# Nanobody variants against a BolA family regulator

The target is a BolA family transcriptional regulator from Hyphomicrobiales, possibly a single domain of the full protein. The site consists of one face of a helix bearing amide and acidic side chains, the loop after it, and a strand with hydrophobic residues.

Target sequence: MTTRNDVYNHIAEALNDHLPEDGSAELGMDHTKLFLRMGGQVFAISVEEKQQIAKANDPVSAGRNFMATLPFWPWRSER

Starting nanobody (VHH): EVQLVESGGGVVQPGGSLRLSCAASGFALSAAKSYWYRQAAGIERELIASITSAGTLEYVDSVKGRFTISRDNSENTMYLQMNSLRAEDTGLYYCTARGAYIDSSAKLQQNDYWGQGTLVTVSS

A model of the two together, with the target as the first chain:
């Protein structure tokens, strides 16, 4: 089972691949959120599980259907 | 304990080939962004190639088509295949890695590791 911490780890690993090497960006975390500093700005990143999907009779099918309804996922349309 | 250990350097003629290895211990290269740098005498270190945790490769123009970076996750080792070597490729070659990991206490661990370097000399 995937936890919020597992998802935060995936995000941190991906950001680590792409942050500038010159120290102009930083990654940090408190107990509840991941934080990204970009120059003079700080962004908070929070992860929440969709409980309606988690509680469904068939969470895999419910999750797939939910994702299919999202209107702004154009990079996946290249298939 | 975390270590990066380079090997495979040596003396080679122009046009020759060498394969450098960078063996990692204490962390997984598959979860890090890893790099090869080189430094000739009297010159600042130069980034020459990188491989992301996802496996995306990048090279500086001066080595494109001649050098290939790769990683074997099962051996926790990164490689640099250097072909068509030139005198200007002479220098000390370092592997480095940058990792970010969130532990079970939700504490972000960020680390930046460097090897000792392996010497490559290209001369006739």

All structures and binding effects here are computed, and none has been checked by experiment. Residues are numbered sequentially along each chain, without an antibody numbering scheme.

In the starting model, the binder's CDR1 and CDR2 meet the target's acidic E13, D17 and E21. CDR3 runs along the target helix from N16 to N5 and reaches the strand at L27, G28 and M29. Each trial is built on the best design so far, called the reference, and compared with it. Changes always refer to binder residues.

## CDR3 and the target helix

Trial 1, S53R + R98T + I102L, has lower predicted affinity than the start. In the reference, binder S53 hydrogen-bonds to target E13 and D17, binder R98 to target N16 and L19, and binder I102 lies against target Y8, N9 and M29. The variant cannot be placed reliably, so its contacts are unknown and the loss cannot be assigned to one change.

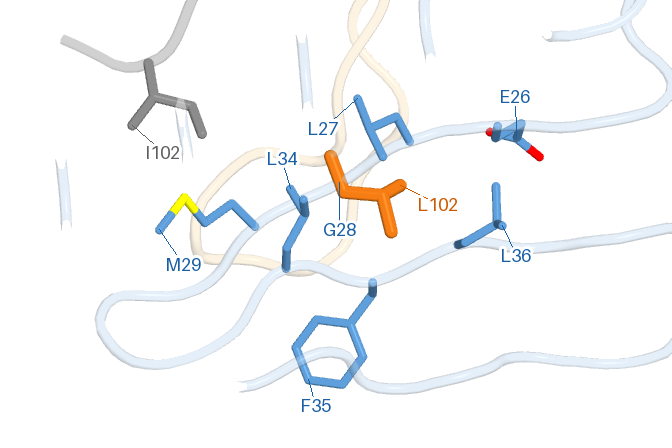
I102L with the variant laid onto the reference pose, showing the old side chain in gray, the new one in orange and target residues, including L27, G28 and M29, in blue. Throughout, dashed lines are the polar contacts of just the one model drawn; only those that persist from model to model count as bonds in the text.

Trial 2, G99R, gives a large predicted gain and becomes the reference. Both glycine and arginine only graze target N16, so direct contact does not explain it. Elsewhere, binder A100 gains packing on target A12 and binder L108 on target M29, while binder S53 loses its packing on target E13 and binder D103 its backbone hydrogen bond to target N5. Replacing glycine may stiffen CDR3, and a positive charge may suit this acidic site.

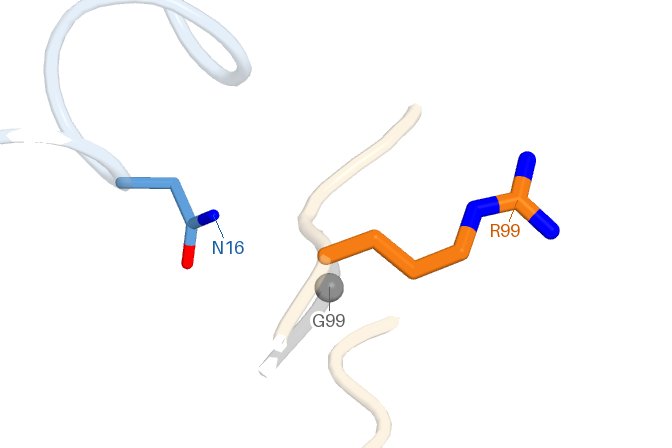
G99R beside target N16.

Trial 3, A100F, is strongly disfavored by the calculation. The alanine's methyl group sits against target A12 and N16, a helical turn apart. With phenylalanine there is no dependable pose, which suggests that CDR3 lies too close to the helix here to admit a ring.

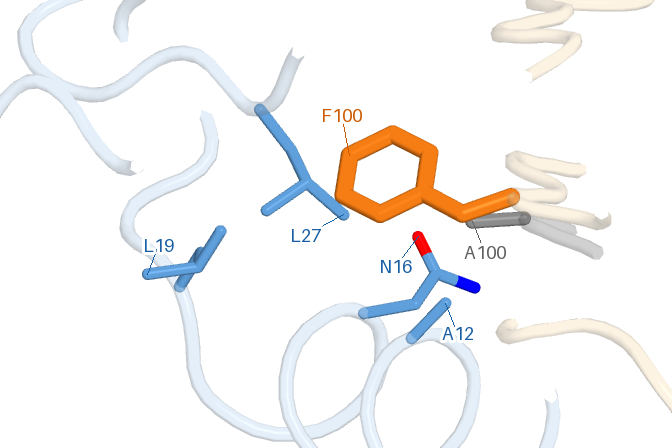
A100F with target A12, N16, L19 and L27.

## CDR1 and CDR2

In trial 4, A31H, predicted affinity is higher, and the change is carried forward with G99R. Alanine at this CDR1 position hardly reaches target E13, whereas histidine rests against it and forms a hydrogen bond. A longer side chain with a donor group plausibly supplies a partner that the carboxylate can use.

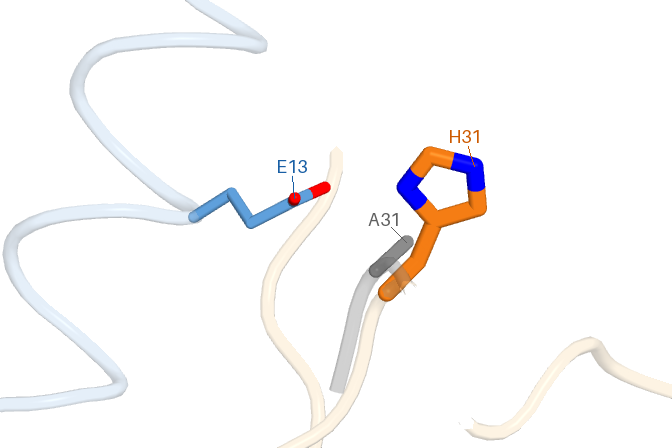
A31H beside target E13.

Trial 5, E58D, leaves predicted affinity about the same and is not kept. Neither acid at this CDR2 position makes a lasting contact with the target, so shortening the side chain presumably matters little.

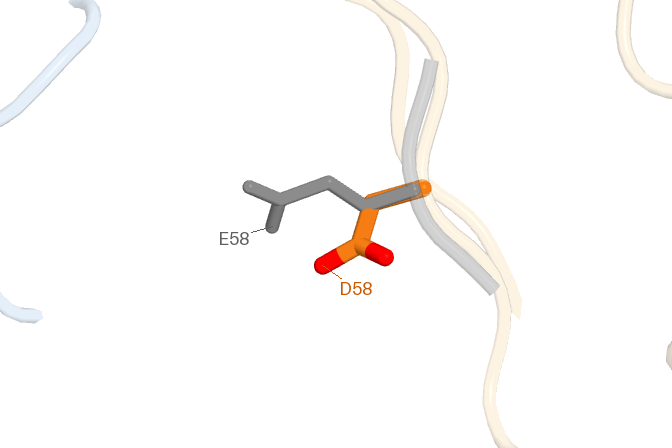
E58D, with no target residue close enough to be drawn.

## CDR3 at the target strand and loop

With I102Y + L108I + Q110I in trial 6, the modelled interface deteriorates sharply. In the reference, binder I102 fits among target N5, Y8, N9 and M29, and binder L108 covers the strand from L27 to M29. Binder Q110 hydrogen-bonds to the backbone of target L27, which an isoleucine side chain cannot do. Added bulk and altered branching may also hurt, but the variant's pose is too uncertain to tell.

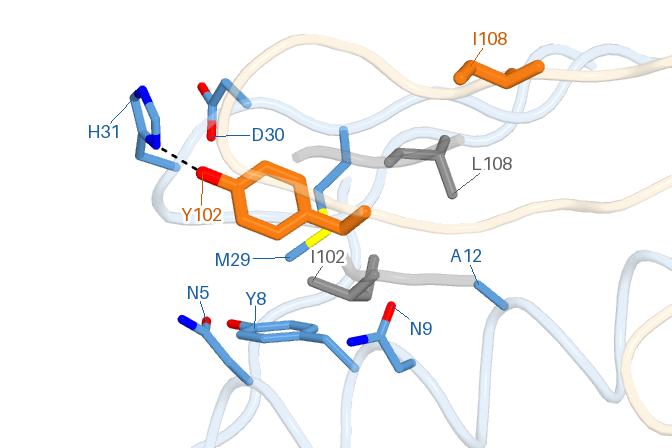
I102Y and L108I with target residues including N5, Y8, N9 and M29.

Trial 7, R98Y, is predicted to be very damaging. The arginine side chain hydrogen-bonds to target N16 and to the backbone of N16 and L19, and packs against both. Tyrosine retains only the bond made by its own backbone and the packing on N16. Backbone carbonyls are often exposed where a helix ends, and arginine's long, flexible reach and spread of donors probably suit them.

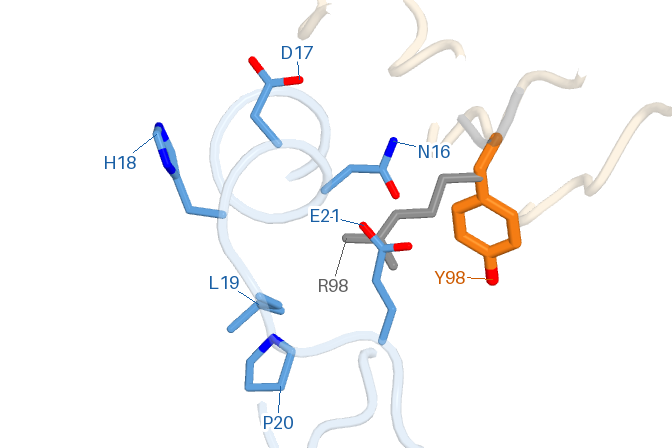
R98Y with the target segment from N16 to E21.

Trial 8, R98Q, also brings a large predicted loss. Only the bond from the binder backbone to target N16 survives. Glutamine can donate hydrogen bonds but is shorter and uncharged, so polarity alone appears insufficient here.

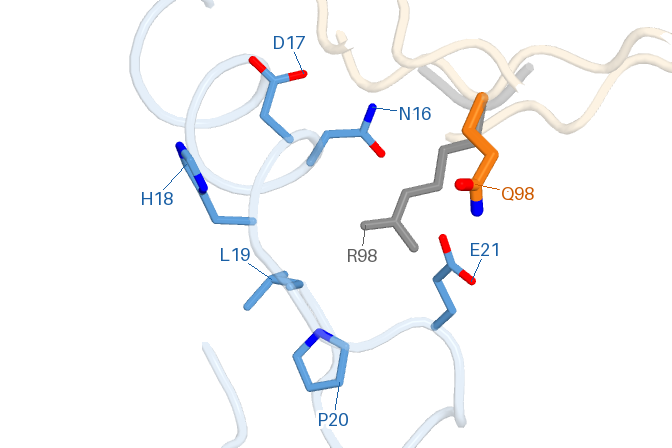
R98Q with target N16, L19 and their neighbours.

Trial 9 combines R98E + R99D + L108V, and predicted affinity is far lower. No trustworthy pose emerges. The changes remove the arginine that bonds to target N16 and L19, put acids near target D17 and E21, and shorten the side chain on the strand. Charge repulsion is a reasonable suspect, though this trial does not isolate it.

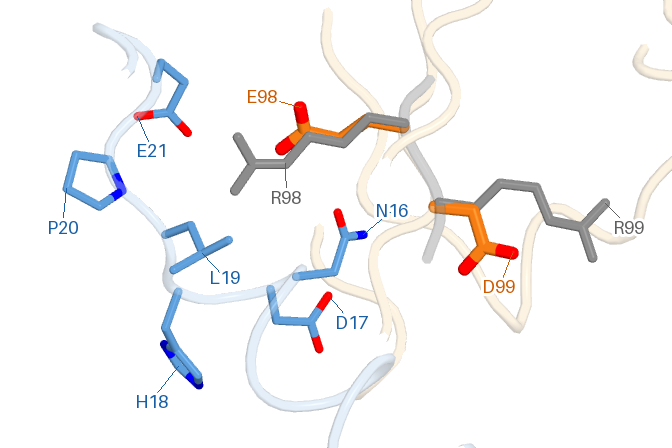
R98E and R99D, with the variant laid onto the reference pose, beside target N16 to E21.

## Around the helix and its acidic residues

Trial 10, H31R + S53T + Q110K, is heavily disfavored. Binder R31 trades histidine's hydrogen bond and packing for a salt bridge with target E13. Binder T53 still bonds to target D17 but packs there instead of on E13, and binder K110 keeps the bond to target L27 without the packing. Elsewhere, binder A54 loses its backbone bond to target D17, and binder I102 and L108 lose packing on target N5 and M29, respectively. A new salt bridge apparently cannot offset a looser overall fit.

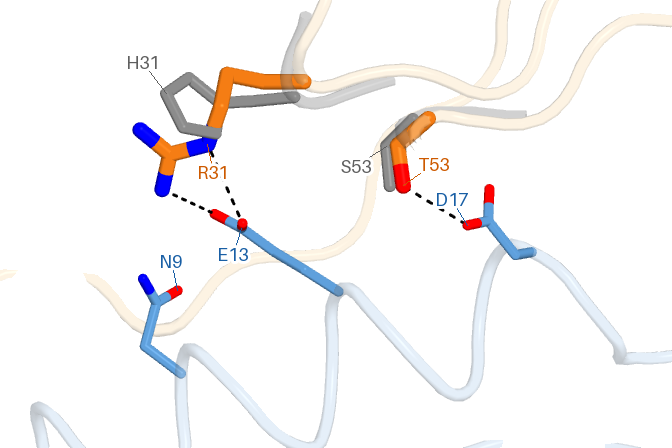
S53T and H31R with target N9, E13 and D17.

Trial 11, Y101F, is predicted to be tolerated, with no clear gain, so the reference keeps tyrosine. Either ring at this CDR3 position only brushes target N9, and the hydroxyl seems to contribute little.

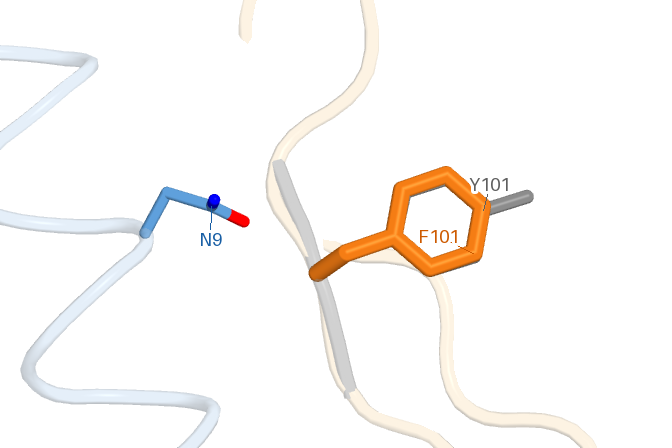
Y101F beside target N9.

Trial 12, A32R, produces a steep predicted loss. This CDR1 alanine makes only marginal contact with target D17, and the arginine variant has no well-defined pose. A nearby acid is no guarantee that a positive residue will help, as the position may simply lack room for one.

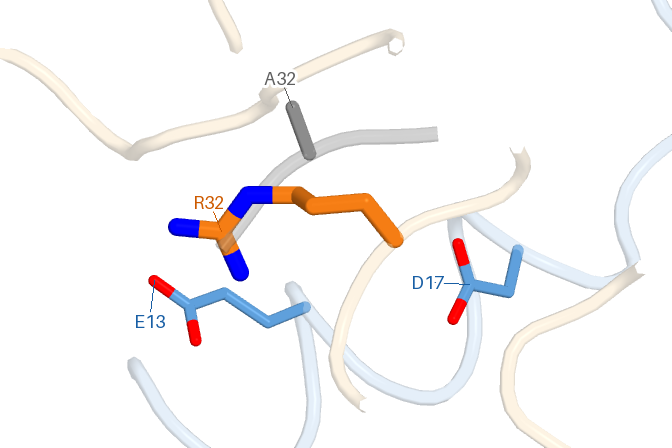
A32R with target E13 and D17.

In trial 13, S53I + A54R + L108V, the modelled interface deteriorates badly. In the reference, target D17 accepts hydrogen bonds from the hydroxyl of binder S53 and the backbone of binder S53 and A54. Larger side chains could disturb this compact CDR2 arrangement, and valine could fall short of the target strand. Without a reliable pose, both remain conjecture.

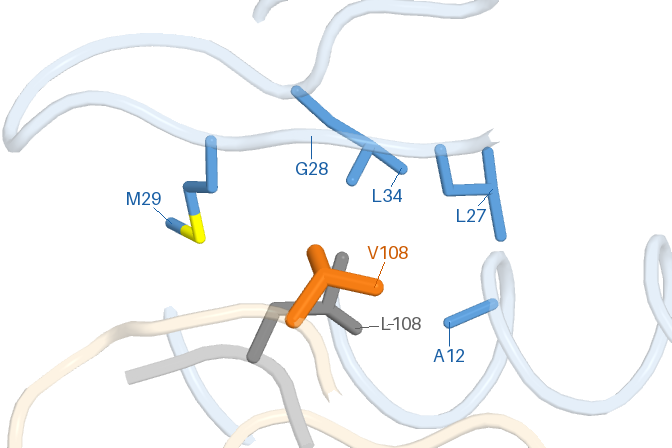
L108V with target A12, L27, G28, M29 and L34.

Trial 14, Y35A + S53N + Q110I, has much lower predicted affinity. Alanine gives up the tyrosine's hydrogen bond and packing with target E21. Binder N53 retains only its backbone bond to target D17, and binder I110 touches target L27 without bonding to it. The binder's framework residue Y37 picks up a hydrogen bond to target E21, while binder I102 loses contact with target N5. Each changed position loses side-chain hydrogen bonding, so the damage may well be shared.

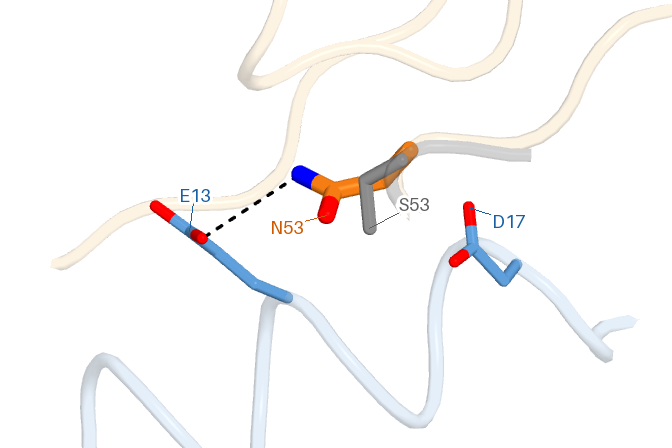
S53N with target E13 and D17.

Trial 15, A32F + R99E + L108V, is predicted to be highly damaging. It enlarges the small residue near target D17, reverses the charge introduced in trial 2 and trims the leucine on the target strand. Any of these could contribute, and the model does not settle on a placement that would distinguish them.

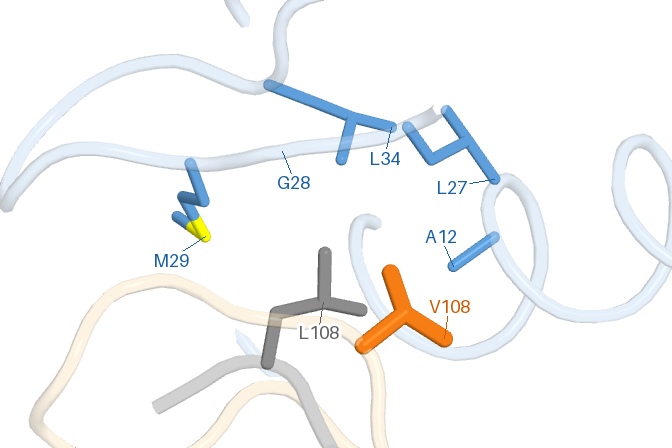
L108V beside target residues including L27, G28 and M29.

Trial 16 is S53N alone, and the calculation disfavors it. Asparagine keeps both backbone and side-chain bonds to target D17, shifts its packing from target E13 to D17, and adds a bond to the E13 backbone. These contacts do not account for the loss. Serine's small size may matter, which would fit the losses in every combination carrying a larger residue here.

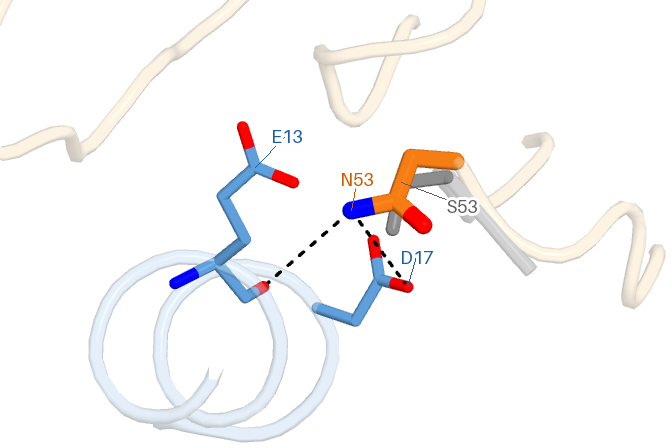
S53N beside target E13 and D17.

Trial 17, T52H, is neutral in the calculation, and threonine stays. Both side chains lean on target D17 without hydrogen-bonding to it. This CDR2 position appears more accommodating than its neighbour at 53.

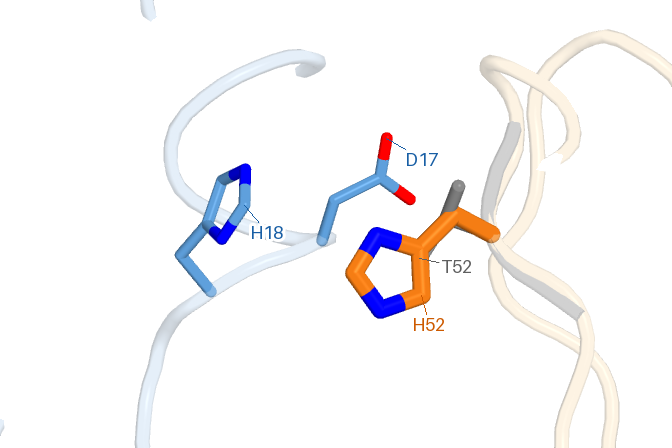
T52H with target D17 and H18.

## Along CDR3

Trial 18, R98L + A100Y + Y101N, results in a large predicted loss. The variant's position on the target is uncertain, but leucine cannot reproduce arginine's side-chain bonds to target N16 and L19, and tyrosine puts a ring where alanine meets target A12 and N16. Both echo earlier single changes, while the effect of Y101N cannot be separated.

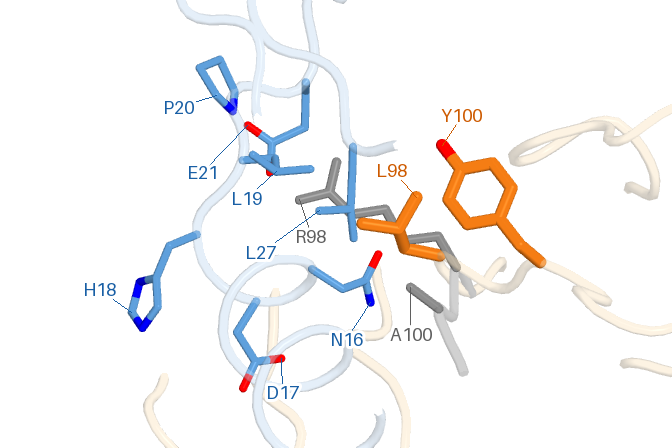
A100Y and R98L, with the variant laid onto the reference pose, beside target N16 to E21 and L27.

Trial 19, I102L + K107R + D112R, is favored by the calculation and becomes the reference. Binder L102 keeps isoleucine's packing on target N5, Y8, N9 and M29 and its backbone bond to N9. Binder position 107 has no stable contact before or after. At 112, an aspartate with no steady partner becomes an arginine that forms a salt bridge with target E21.

That glutamate also gains a hydrogen bond from binder Y37 and a salt bridge with binder R98, while losing its salt bridge with binder K33. Better charge matching around target E21 is a plausible explanation, but no variant isolates D112R.

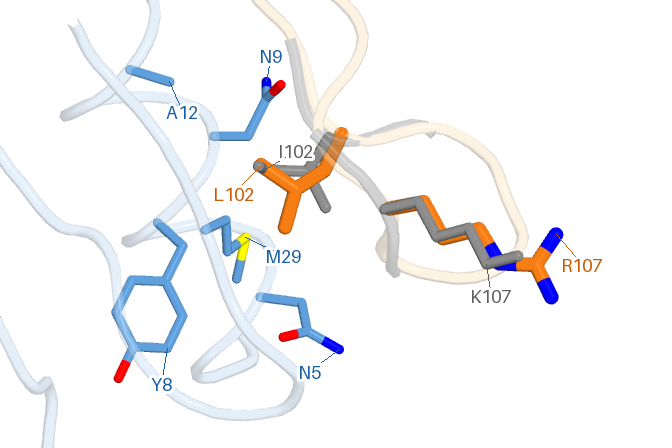
I102L and K107R with target N5, Y8, N9, A12 and M29.

## The whole interface

The best design overall carries A31H + G99R + I102L + K107R + D112R. Its predicted affinity is much higher than that of the start, and its interface is modelled with confidence.

Final sequence: EVQLVESGGGVVQPGGSLRLSCAASGFALSHAKSYWYRQAAGIERELIASITSAGTLEYVDSVKGRFTISRDNSENTMYLQMNSLRAEDTGLYYCTARRAYLDSSARLQQNRYWGQGTLVTVSS

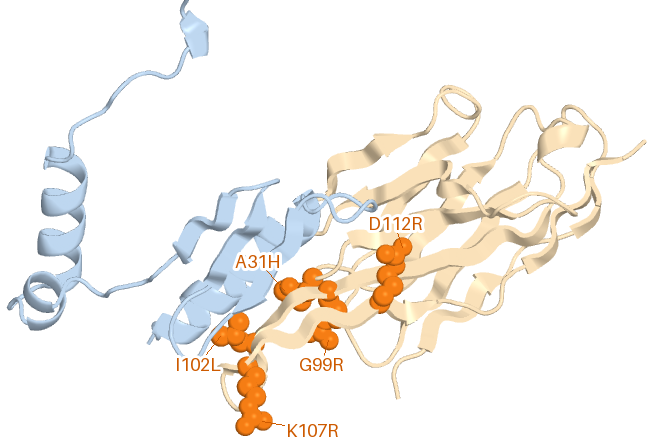
The whole final complex, with the target in pale blue, the binder in pale orange and side chains that differ from the start as orange spheres.

The predictions favor a binder that meets the target's acids with hydrogen-bond donors and well-placed positive charge. Arginine at binder position 98 has the clearest support, engaging target N16, L19 and E21. Binder H31 serves target E13, binder S53 and the A54 backbone hold target D17 with help from binder K33 and T52, and binder Y35, Y37 and R112 surround target E21. Arginine at 99 is strongly favored over glycine despite little direct contact.

Toward the target strand, the favored designs have leucine or isoleucine at binder position 102, leucine at 108 and glutamine at 110, although these positions are varied only in combinations. Binder positions 52, 58 and 101 tolerate the substitutions tried.

The predictions argue against bulky residues in place of binder A32 or A100, anything larger than serine at 53, and replacing R98. Acids at 98 and 99 appear only in strongly disfavored combinations. Added positive charge seems useful only where it fits without disturbing the close approach to the target helix.